Minibinder mutations against Omp10

The binder covers a surface of strands and loops on the outer membrane lipoprotein Omp10 from Rhizobiaceae, where nonpolar side chains lie among small polar residues and a few charges. Every structure and outcome here reflects how a prediction model sees the interface, and none comes from a laboratory.

Target sequence: MKPLIFAALLAGAATLASCNSYDRAPVRPVAQAPQGVEGSWVDANGLVSTFSAGQFATRTTDTNTTMATGTYITQPGGLIEISLYSNISKSASKANCSLVTPRQLNCTSGSGAQFTLNRQG

Starting 65-residue binder: SEENESPEDRRTKRMLERAFERLKERFEREGNTDKRAFRREFERETGLTKREAIFFLRIFGDDSA

Predicted complex (target, then binder):
């Protein structure tokens, strides 16, 4: 019979994983898009999307044809909400992206398609 | 802005939607899940370029399931 002493359990993971005061960015409103999403981003198929001052567009790299235009809003945590008009489908739609690194956006369209954009340049 | 759809835009939209639905029904009937084959057939039926078809299917396609 071995009585366990009141040795504090060393699984202090709870304190480490908890609250976010230490391990997340400070809660601030607002992103004025300093360098987060602004710039040009390319997908695996040669479509280039640009984000500048709240304006969004997608163009082909080969013919420079505008496929969509619209706007975006940056939310906390690197989330970007896009409202666009597609010149291909002739309709409005939405997409959401997450800035998962300074050079990678993971996006989901309103139809549920998932795609990755990589910073160009 | 000009969102009153022009008659030409309505025709284009309907043509693309009908082509998509026809092709979707065919692929489902055949049990064909090859997305690249779907895109190539969509290009052929609609006259879209490869990148236009990729963009259309990304934004409009019924891919959420």
């Amino acid at each position: 019979m071995k009585p366990l002493i009141f040795a504090a359990l060393l699984a202090g993971a709870a304190t480490l994983a908890s609250c976010n005061s230490y391990d997340r960015a400070p809660v601030r409103p607002v992103a004025q898009a300093p360098q987060g999403v602004e710039g040009s981003w390319v997908d695996a198929n040669g479509l280039v999307s640009t984000f500048s001052a709240g304006q969004f567009a997608t163009r082909t790299t080969d013919t420079n044809t505008t496929m969509a235009t619209g706007t975006y809003i940056t939310q906390p945590g690197g989330l970007i909400e896009i409202s666009l008009y597609s010149n291909i489908s002739k309709s409005a739609s939405k997409a959401n992206c997450s800035l998962v690194t300074p050079r990678q956006l993971n996006c989901t369209s309103g139809s549920g398609a998932q795609f990755t954009l990589n910073r160009q340049g | 802005s000009e969102e009153n759809e022009s008659p030409e835009d309505r025709r284009t939209k309907r043509m693309l939607e009908r082509a998509f639905e026809r092709l979707k029904e065919r692929f489902e009937r055949e049990g064909n899940t090859d997305k690249r084959a779907f895109r190539r057939e969509f290009e052929r039926e609609t006259g879209l370029t490869k990148r236009e078809a990729i963009f259309f299917l990304r934004i409009f396609g019924d891919d959420s399931a």

Each mutant is compared with the parent, the best design so far, and its mutations carry forward only if it becomes the new parent. Residues belong to the binder unless marked as the target's.

Problem: In helix 3, Arg58 forms a salt bridge with target Asp43, rests against target Phe115 and makes backbone hydrogen bonds to target Ser109 and Ser111. Gly61's backbone also bonds to target Ser111, while Lys13 in helix 1 grazes the target. What does Lys13→Asn/Arg58→Ala/Gly61→Ser do?

Solution: It is predicted to diminish binding sharply. The salt bridge and these hydrogen bonds vanish, and the binder shifts. Losing arginine is a plausible cause, though it is not isolated here.

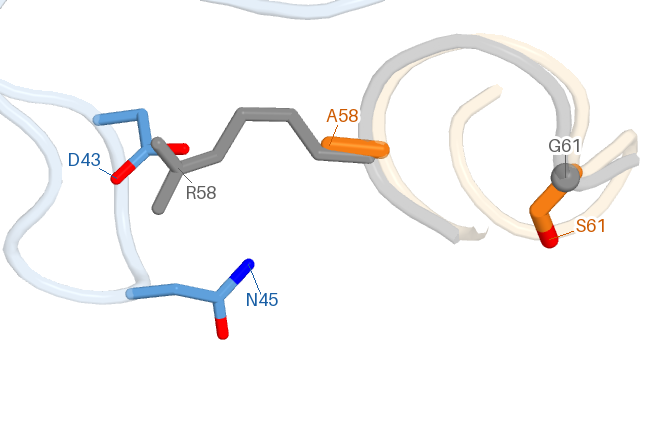
Arg58→Ala/Gly61→Ser near target Asp43 and Asn45, with the old binder overlaid on the new pose, old side chains gray, new ones orange and target residues blue. The close-ups each come from a single predicted structure, whose polar contacts are dashed; a bond that most other predictions lack is treated as absent in the text.

Problem: Loop residue Asp63 brushes target Ser111 and Gly112. How does Asp63→Glu fare?

Solution: Predicted binding hardly changes. The longer acid reaches target Gly112, apparently to little benefit.

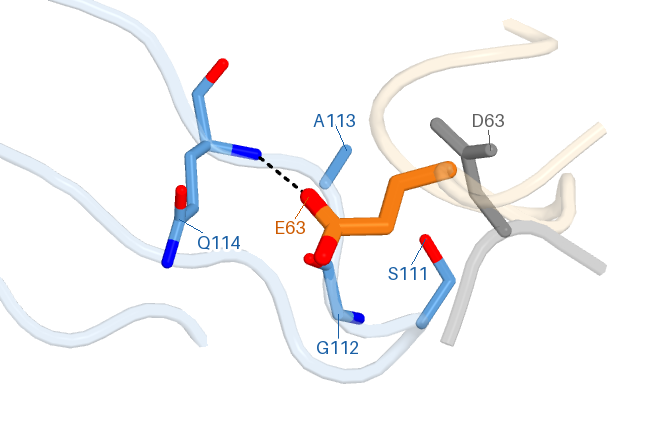
Asp63→Glu beside target Ser111, Gly112, Ala113 and Gln114.

Problem: Thr12 in helix 1 touches target Lys90, and loop residue Leu48 touches target Ile88. Phe55 in helix 3 spans target Leu47, Thr58, Met67, Ala68 and Ile88. What follows from Thr12→Asp/Leu48→Phe/Phe55→Val?

Solution: The mutations are expected to hurt badly. Phe48 still meets target Ile88, but Asp12 has no stable partner and Val55 misses target Thr58 and Ala68, probably leaving that patch underfilled.

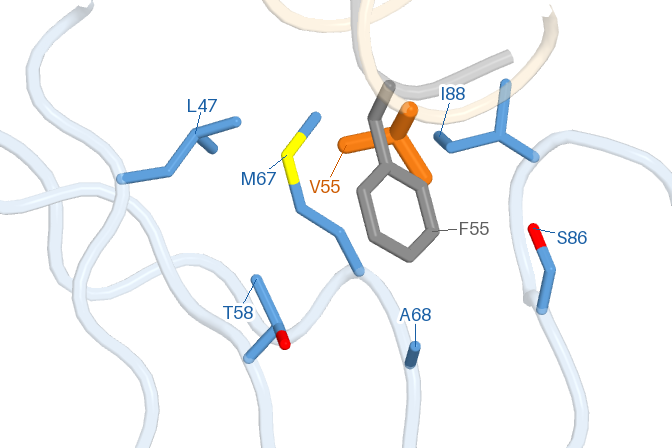
Phe55→Val among target Leu47, Thr58, Met67, Ala68 and Ile88.

Problem: What happens when Phe55→Ile alone replaces the ring covering that patch?

Solution: This is predicted to destabilize the complex greatly. Like valine, isoleucine keeps target Leu47, Met67 and Ile88 but loses target Thr58 and Ala68. Nonpolar character seems insufficient without the ring's reach.

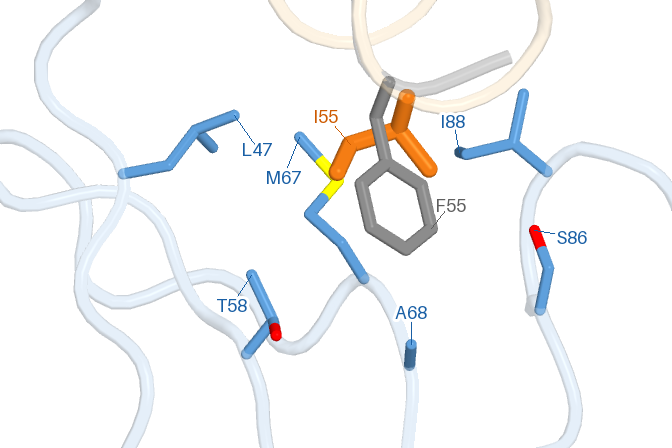
Phe55→Ile among target Leu47, Thr58, Met67, Ala68 and Ile88.

Problem: Leu16 in helix 1 lightly touches target Ile88 and Ser89. What is the effect of Leu16→Val?

Solution: It is expected to hurt. Valine makes no lasting target contact, although Lys13 now meets target Lys90. Leucine may support local packing, but the contacts give little explanation.

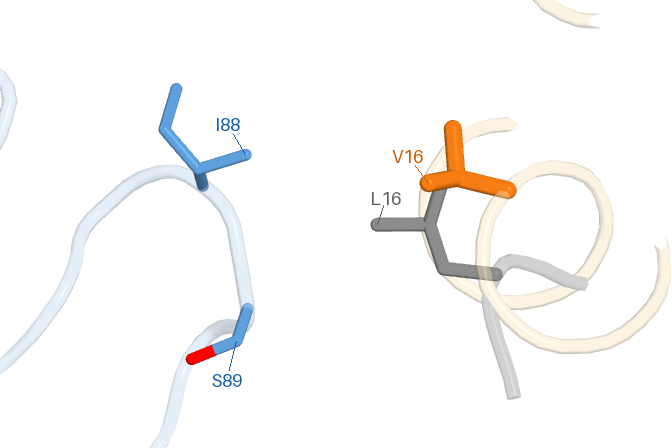
Leu16→Val near target Ile88 and Ser89.

Problem: Arg51 in helix 3 pairs with target Asp62, bonds to the backbone of target Asn45 and lies against target Gly46, Leu47 and Thr60. Nearby Ile54 touches target Asn45, and Lys13 skims target Ser89 through Ser91. How does Lys13→His/Arg51→Glu/Ile54→Val compare?

Solution: Binding is predicted to stay about level. Glu51 hydrogen-bonds to target Thr61 and the backbone of target Asp62, His13 bonds to the backbone of target Ser89, and Val54 adds contact with target Leu47. These gains may offset trading a salt bridge for neighboring negative charges.

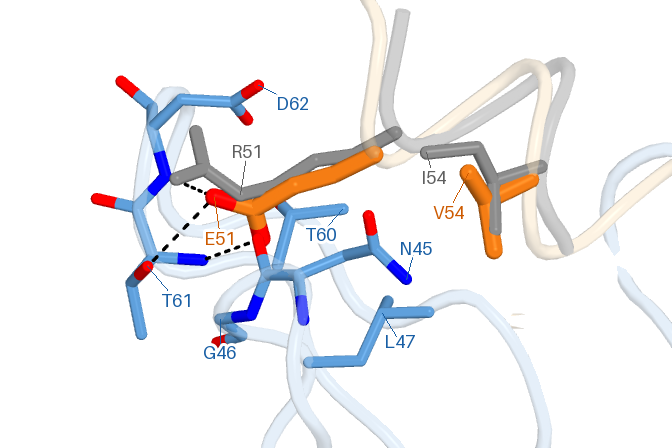
Arg51→Glu/Ile54→Val with target Asn45, Leu47, Thr60, Thr61 and Asp62.

Problem: Along helix 3, Ile54 meets target Asn45, Phe56 rests on target Ile88 and Ser89, and Ile59 just reaches target Leu84, Ser93, Ser109 and Ser111. What does Ile54→Ala/Phe56→Tyr/Ile59→Met do?

Solution: Little change is expected. Tyr56 keeps the ring's contacts and Met59 settles against target Leu84 and Ser109, but Ala54 nearly loses target Asn45 and Arg51 leaves target Gly46 and Thr60. Gains and losses may cancel.

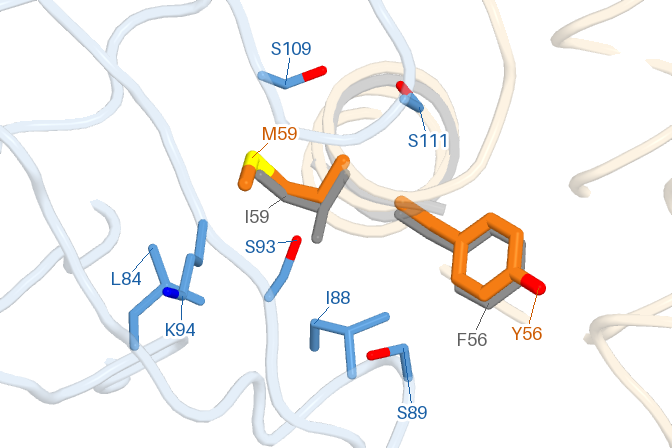
Phe56→Tyr/Ile59→Met near target Leu84, Ile88, Ser89 and Ser109.

Problem: The binder's own Asp62, in the loop after helix 3, has no regular target partner. What comes of Asp62→Gly?

Solution: It is predicted to boost binding, and this mutant becomes the parent. Gly62's backbone bonds to target Ser111, and Lys13 meets target Ser91. Glycine's flexibility probably lets the loop approach more closely.

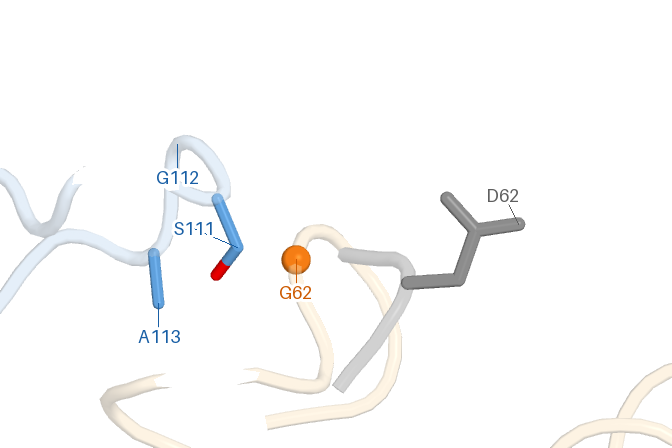
Asp62→Gly beside target Ser111, Gly112 and Ala113.

Problem: In helix 3, Glu52 lies against target Met67 and Ile88, Leu57 grazes target Ser111 and Ala113, and Ile59's backbone now bonds to target Ser111. How does Glu52→Arg/Leu57→Gln/Ile59→Leu fare?

Solution: The trio is predicted to destabilize the complex severely. The binder cannot be placed reliably, so its contacts cannot show which mutation is responsible.

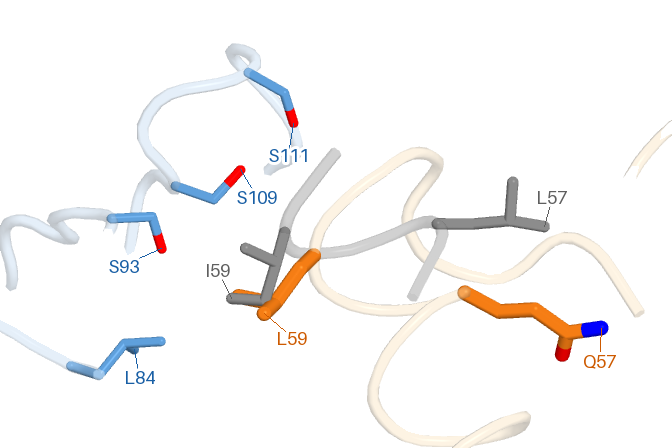
Leu57→Gln/Ile59→Leu with target Leu84, Ser93, Ser109 and Ser111.

Problem: Loop residue Glu5 brushes target Lys90. Ile59 bonds through its backbone to target Ser111, which neighboring Phe60 only skims. What follows from Glu5→Met/Ile59→Met/Phe60→Ala?

Solution: Together they are expected to help, and all three carry forward. Met5 leans on target Lys90, while Met59 keeps the bond and lies against target Leu84, Ser93, Ser109 and Phe115. Ala60 stays peripheral. Flexible Met59 may fit these strands well, but it also appears in an earlier neutral mutant and cannot take sole credit.

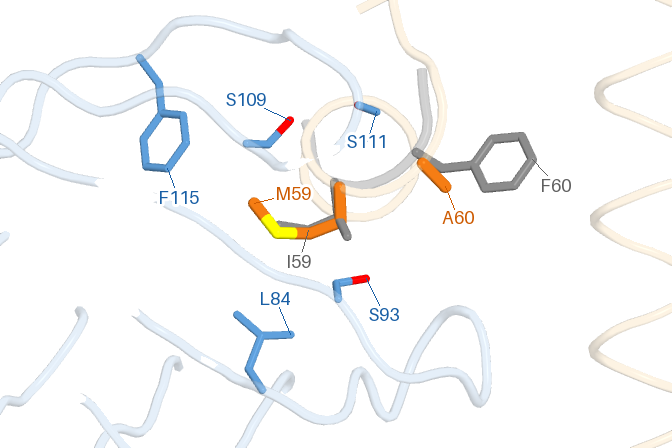
Ile59→Met/Phe60→Ala with target Leu84, Ser93, Ser109, Ser111 and Phe115.

Problem: Phe56 sits on target loop residues Ile88 and Ser89. What does Phe56→Leu do?

Solution: The swap is predicted to diminish binding. Leucine keeps both partners, but Phe55 loses target Ile88, suggesting that a ring at position 56 helps seat its neighbor.

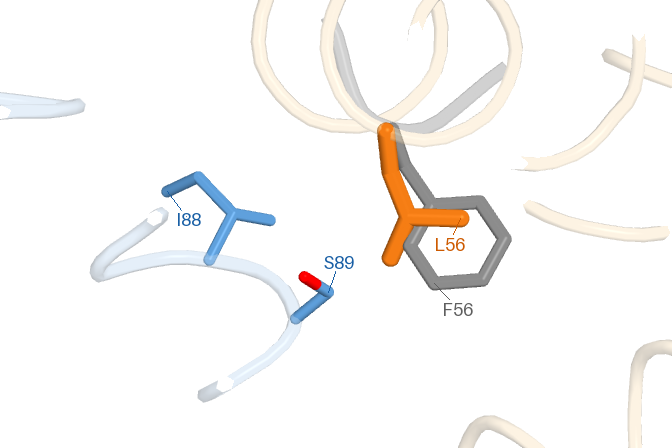
Phe56→Leu against target Ile88 and Ser89.

Problem: With Phe56 on that same loop and Leu57 just touching target Ser111, how does Phe56→Tyr/Leu57→Phe compare?

Solution: Predicted stability is about the same. Both positions keep their contacts, and Met59 adds a backbone bond to target Ser93. Tyrosine appears to be an adequate substitute ring.

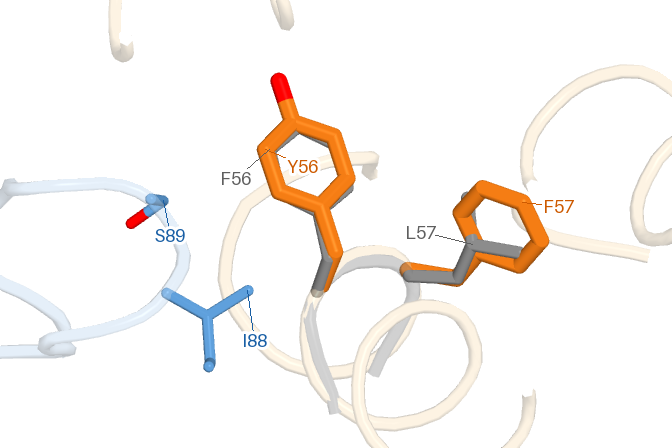
Phe56→Tyr/Leu57→Phe near target Ile88 and Ser89.

Problem: Loop residue Glu3 lacks a consistent target contact, while Arg58 pairs with target Asp43. What is the effect of Glu3→Ser/Arg58→Gln?

Solution: The pair is expected to hurt. Ser3 remains unengaged. Gln58 keeps the backbone bonds and contact with target Phe115 but loses the salt bridge, the likely cause. Gly62 also loses its bond to target Ser111.

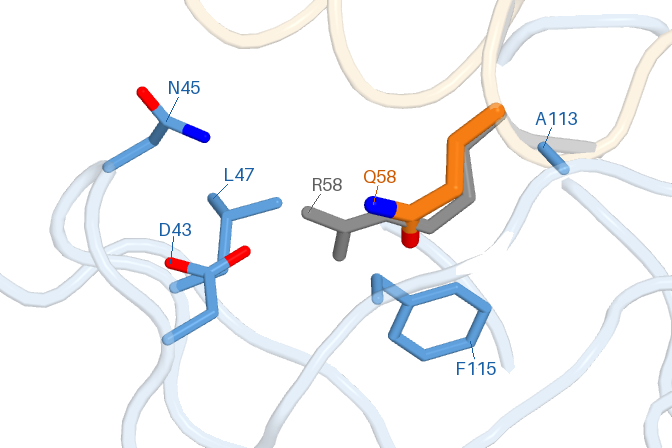
Arg58→Gln near target Asp43, Asn45, Leu47, Ala113 and Phe115.

Problem: Arg58 offers its charge to target Asp43 and also rests on target Phe115. What happens with Arg58→Met alone?

Solution: It is predicted to destabilize the complex. Methionine preserves the packing and backbone bonds but not the salt bridge, which points to the positive charge as the missing ingredient.

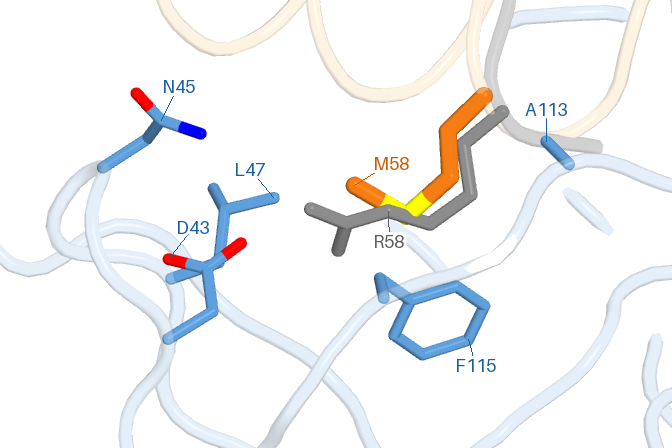
Arg58→Met near target Asp43, Asn45, Leu47, Ala113 and Phe115.

Problem: Phe56 contacts target Ile88 and Ser89, and Asp63 has no stable partner in this parent. How does Phe56→Tyr/Asp63→Met fare?

Solution: The combination is predicted to stabilize the complex, giving a new parent. Tyr56 holds the same contacts, Met63 grazes target Ala113, and Ser64 gains a hydrogen bond to the backbone of target Gln114. Since earlier Tyr56 mutants are neutral, the loop mutation may matter more, though it is not tested alone.

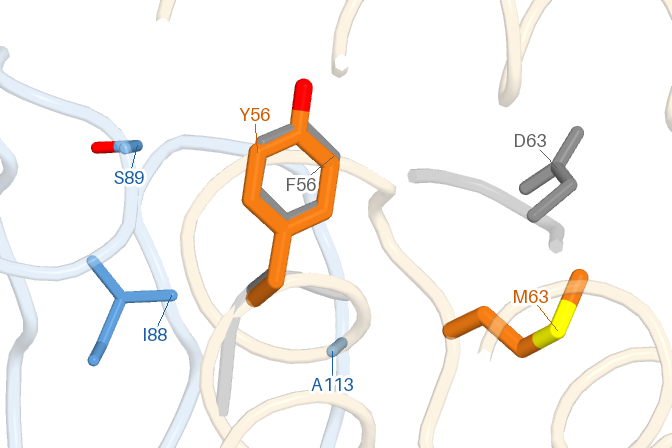
Phe56→Tyr/Asp63→Met with target Ile88, Ser89 and Ala113.

Problem: Tyr56 rests on target Ile88 and Ser89, while Met59 covers target Leu84, Ser93 and Ser109 and bonds to target Ser111. What comes of Tyr56→Leu/Met59→Gly?

Solution: This is predicted to diminish binding greatly. Leu56 keeps its partners, but Gly59 scarcely reaches the target, and Gly62 and Ser64 lose their hydrogen bonds. Glycine removes packing and may loosen the helix, probably compounding the loss of the ring.

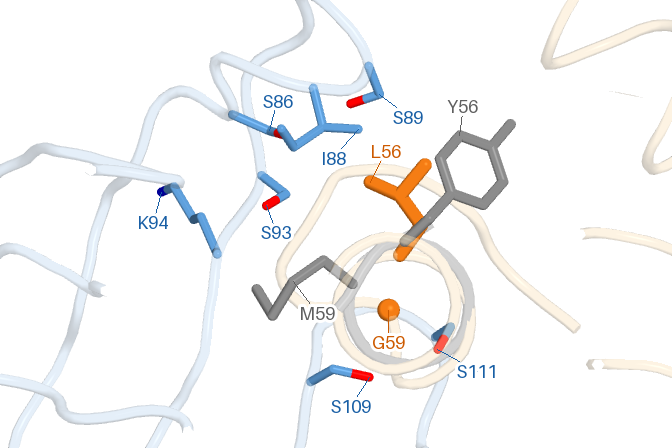
Tyr56→Leu/Met59→Gly near target Ile88, Ser89, Ser93, Ser109 and Ser111.

The best design overall carries Glu5→Met/Phe56→Tyr/Ile59→Met/Phe60→Ala/Asp62→Gly/Asp63→Met. It is predicted to bind far better than the start, with a confidently modelled interface.

Its sequence: SEENMSPEDRRTKRMLERAFERLKERFEREGNTDKRAFRREFERETGLTKREAIFYLRMAGGMSA

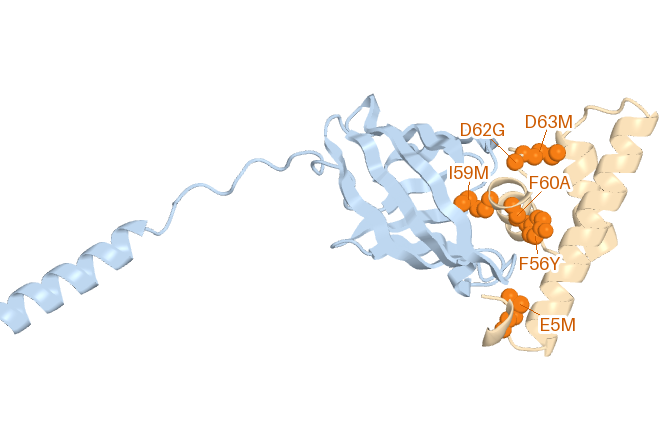
The whole final complex, with the target pale blue, the binder pale orange and side chains that differ from the start as orange spheres.

The predictions favor an interface carried by helix 3: phenylalanine at position 55 across the patch around target Leu47 and Met67, an aromatic ring at 56 on target Ile88 and Ser89, and arginine at 58 facing target Asp43. Glycine at 62 suits backbone bonding to target Ser111. Methionines at 5, 59 and 63 are favored within combinations, with Met59 packing most broadly.

The predictions argue against smaller aliphatic side chains at 55 or 56, uncharged residues at 58 and shortening Leu16 to valine. Glycine at 59 and Glu52→Arg/Leu57→Gln/Ile59→Leu also look best avoided, though that evidence comes only from combined mutations.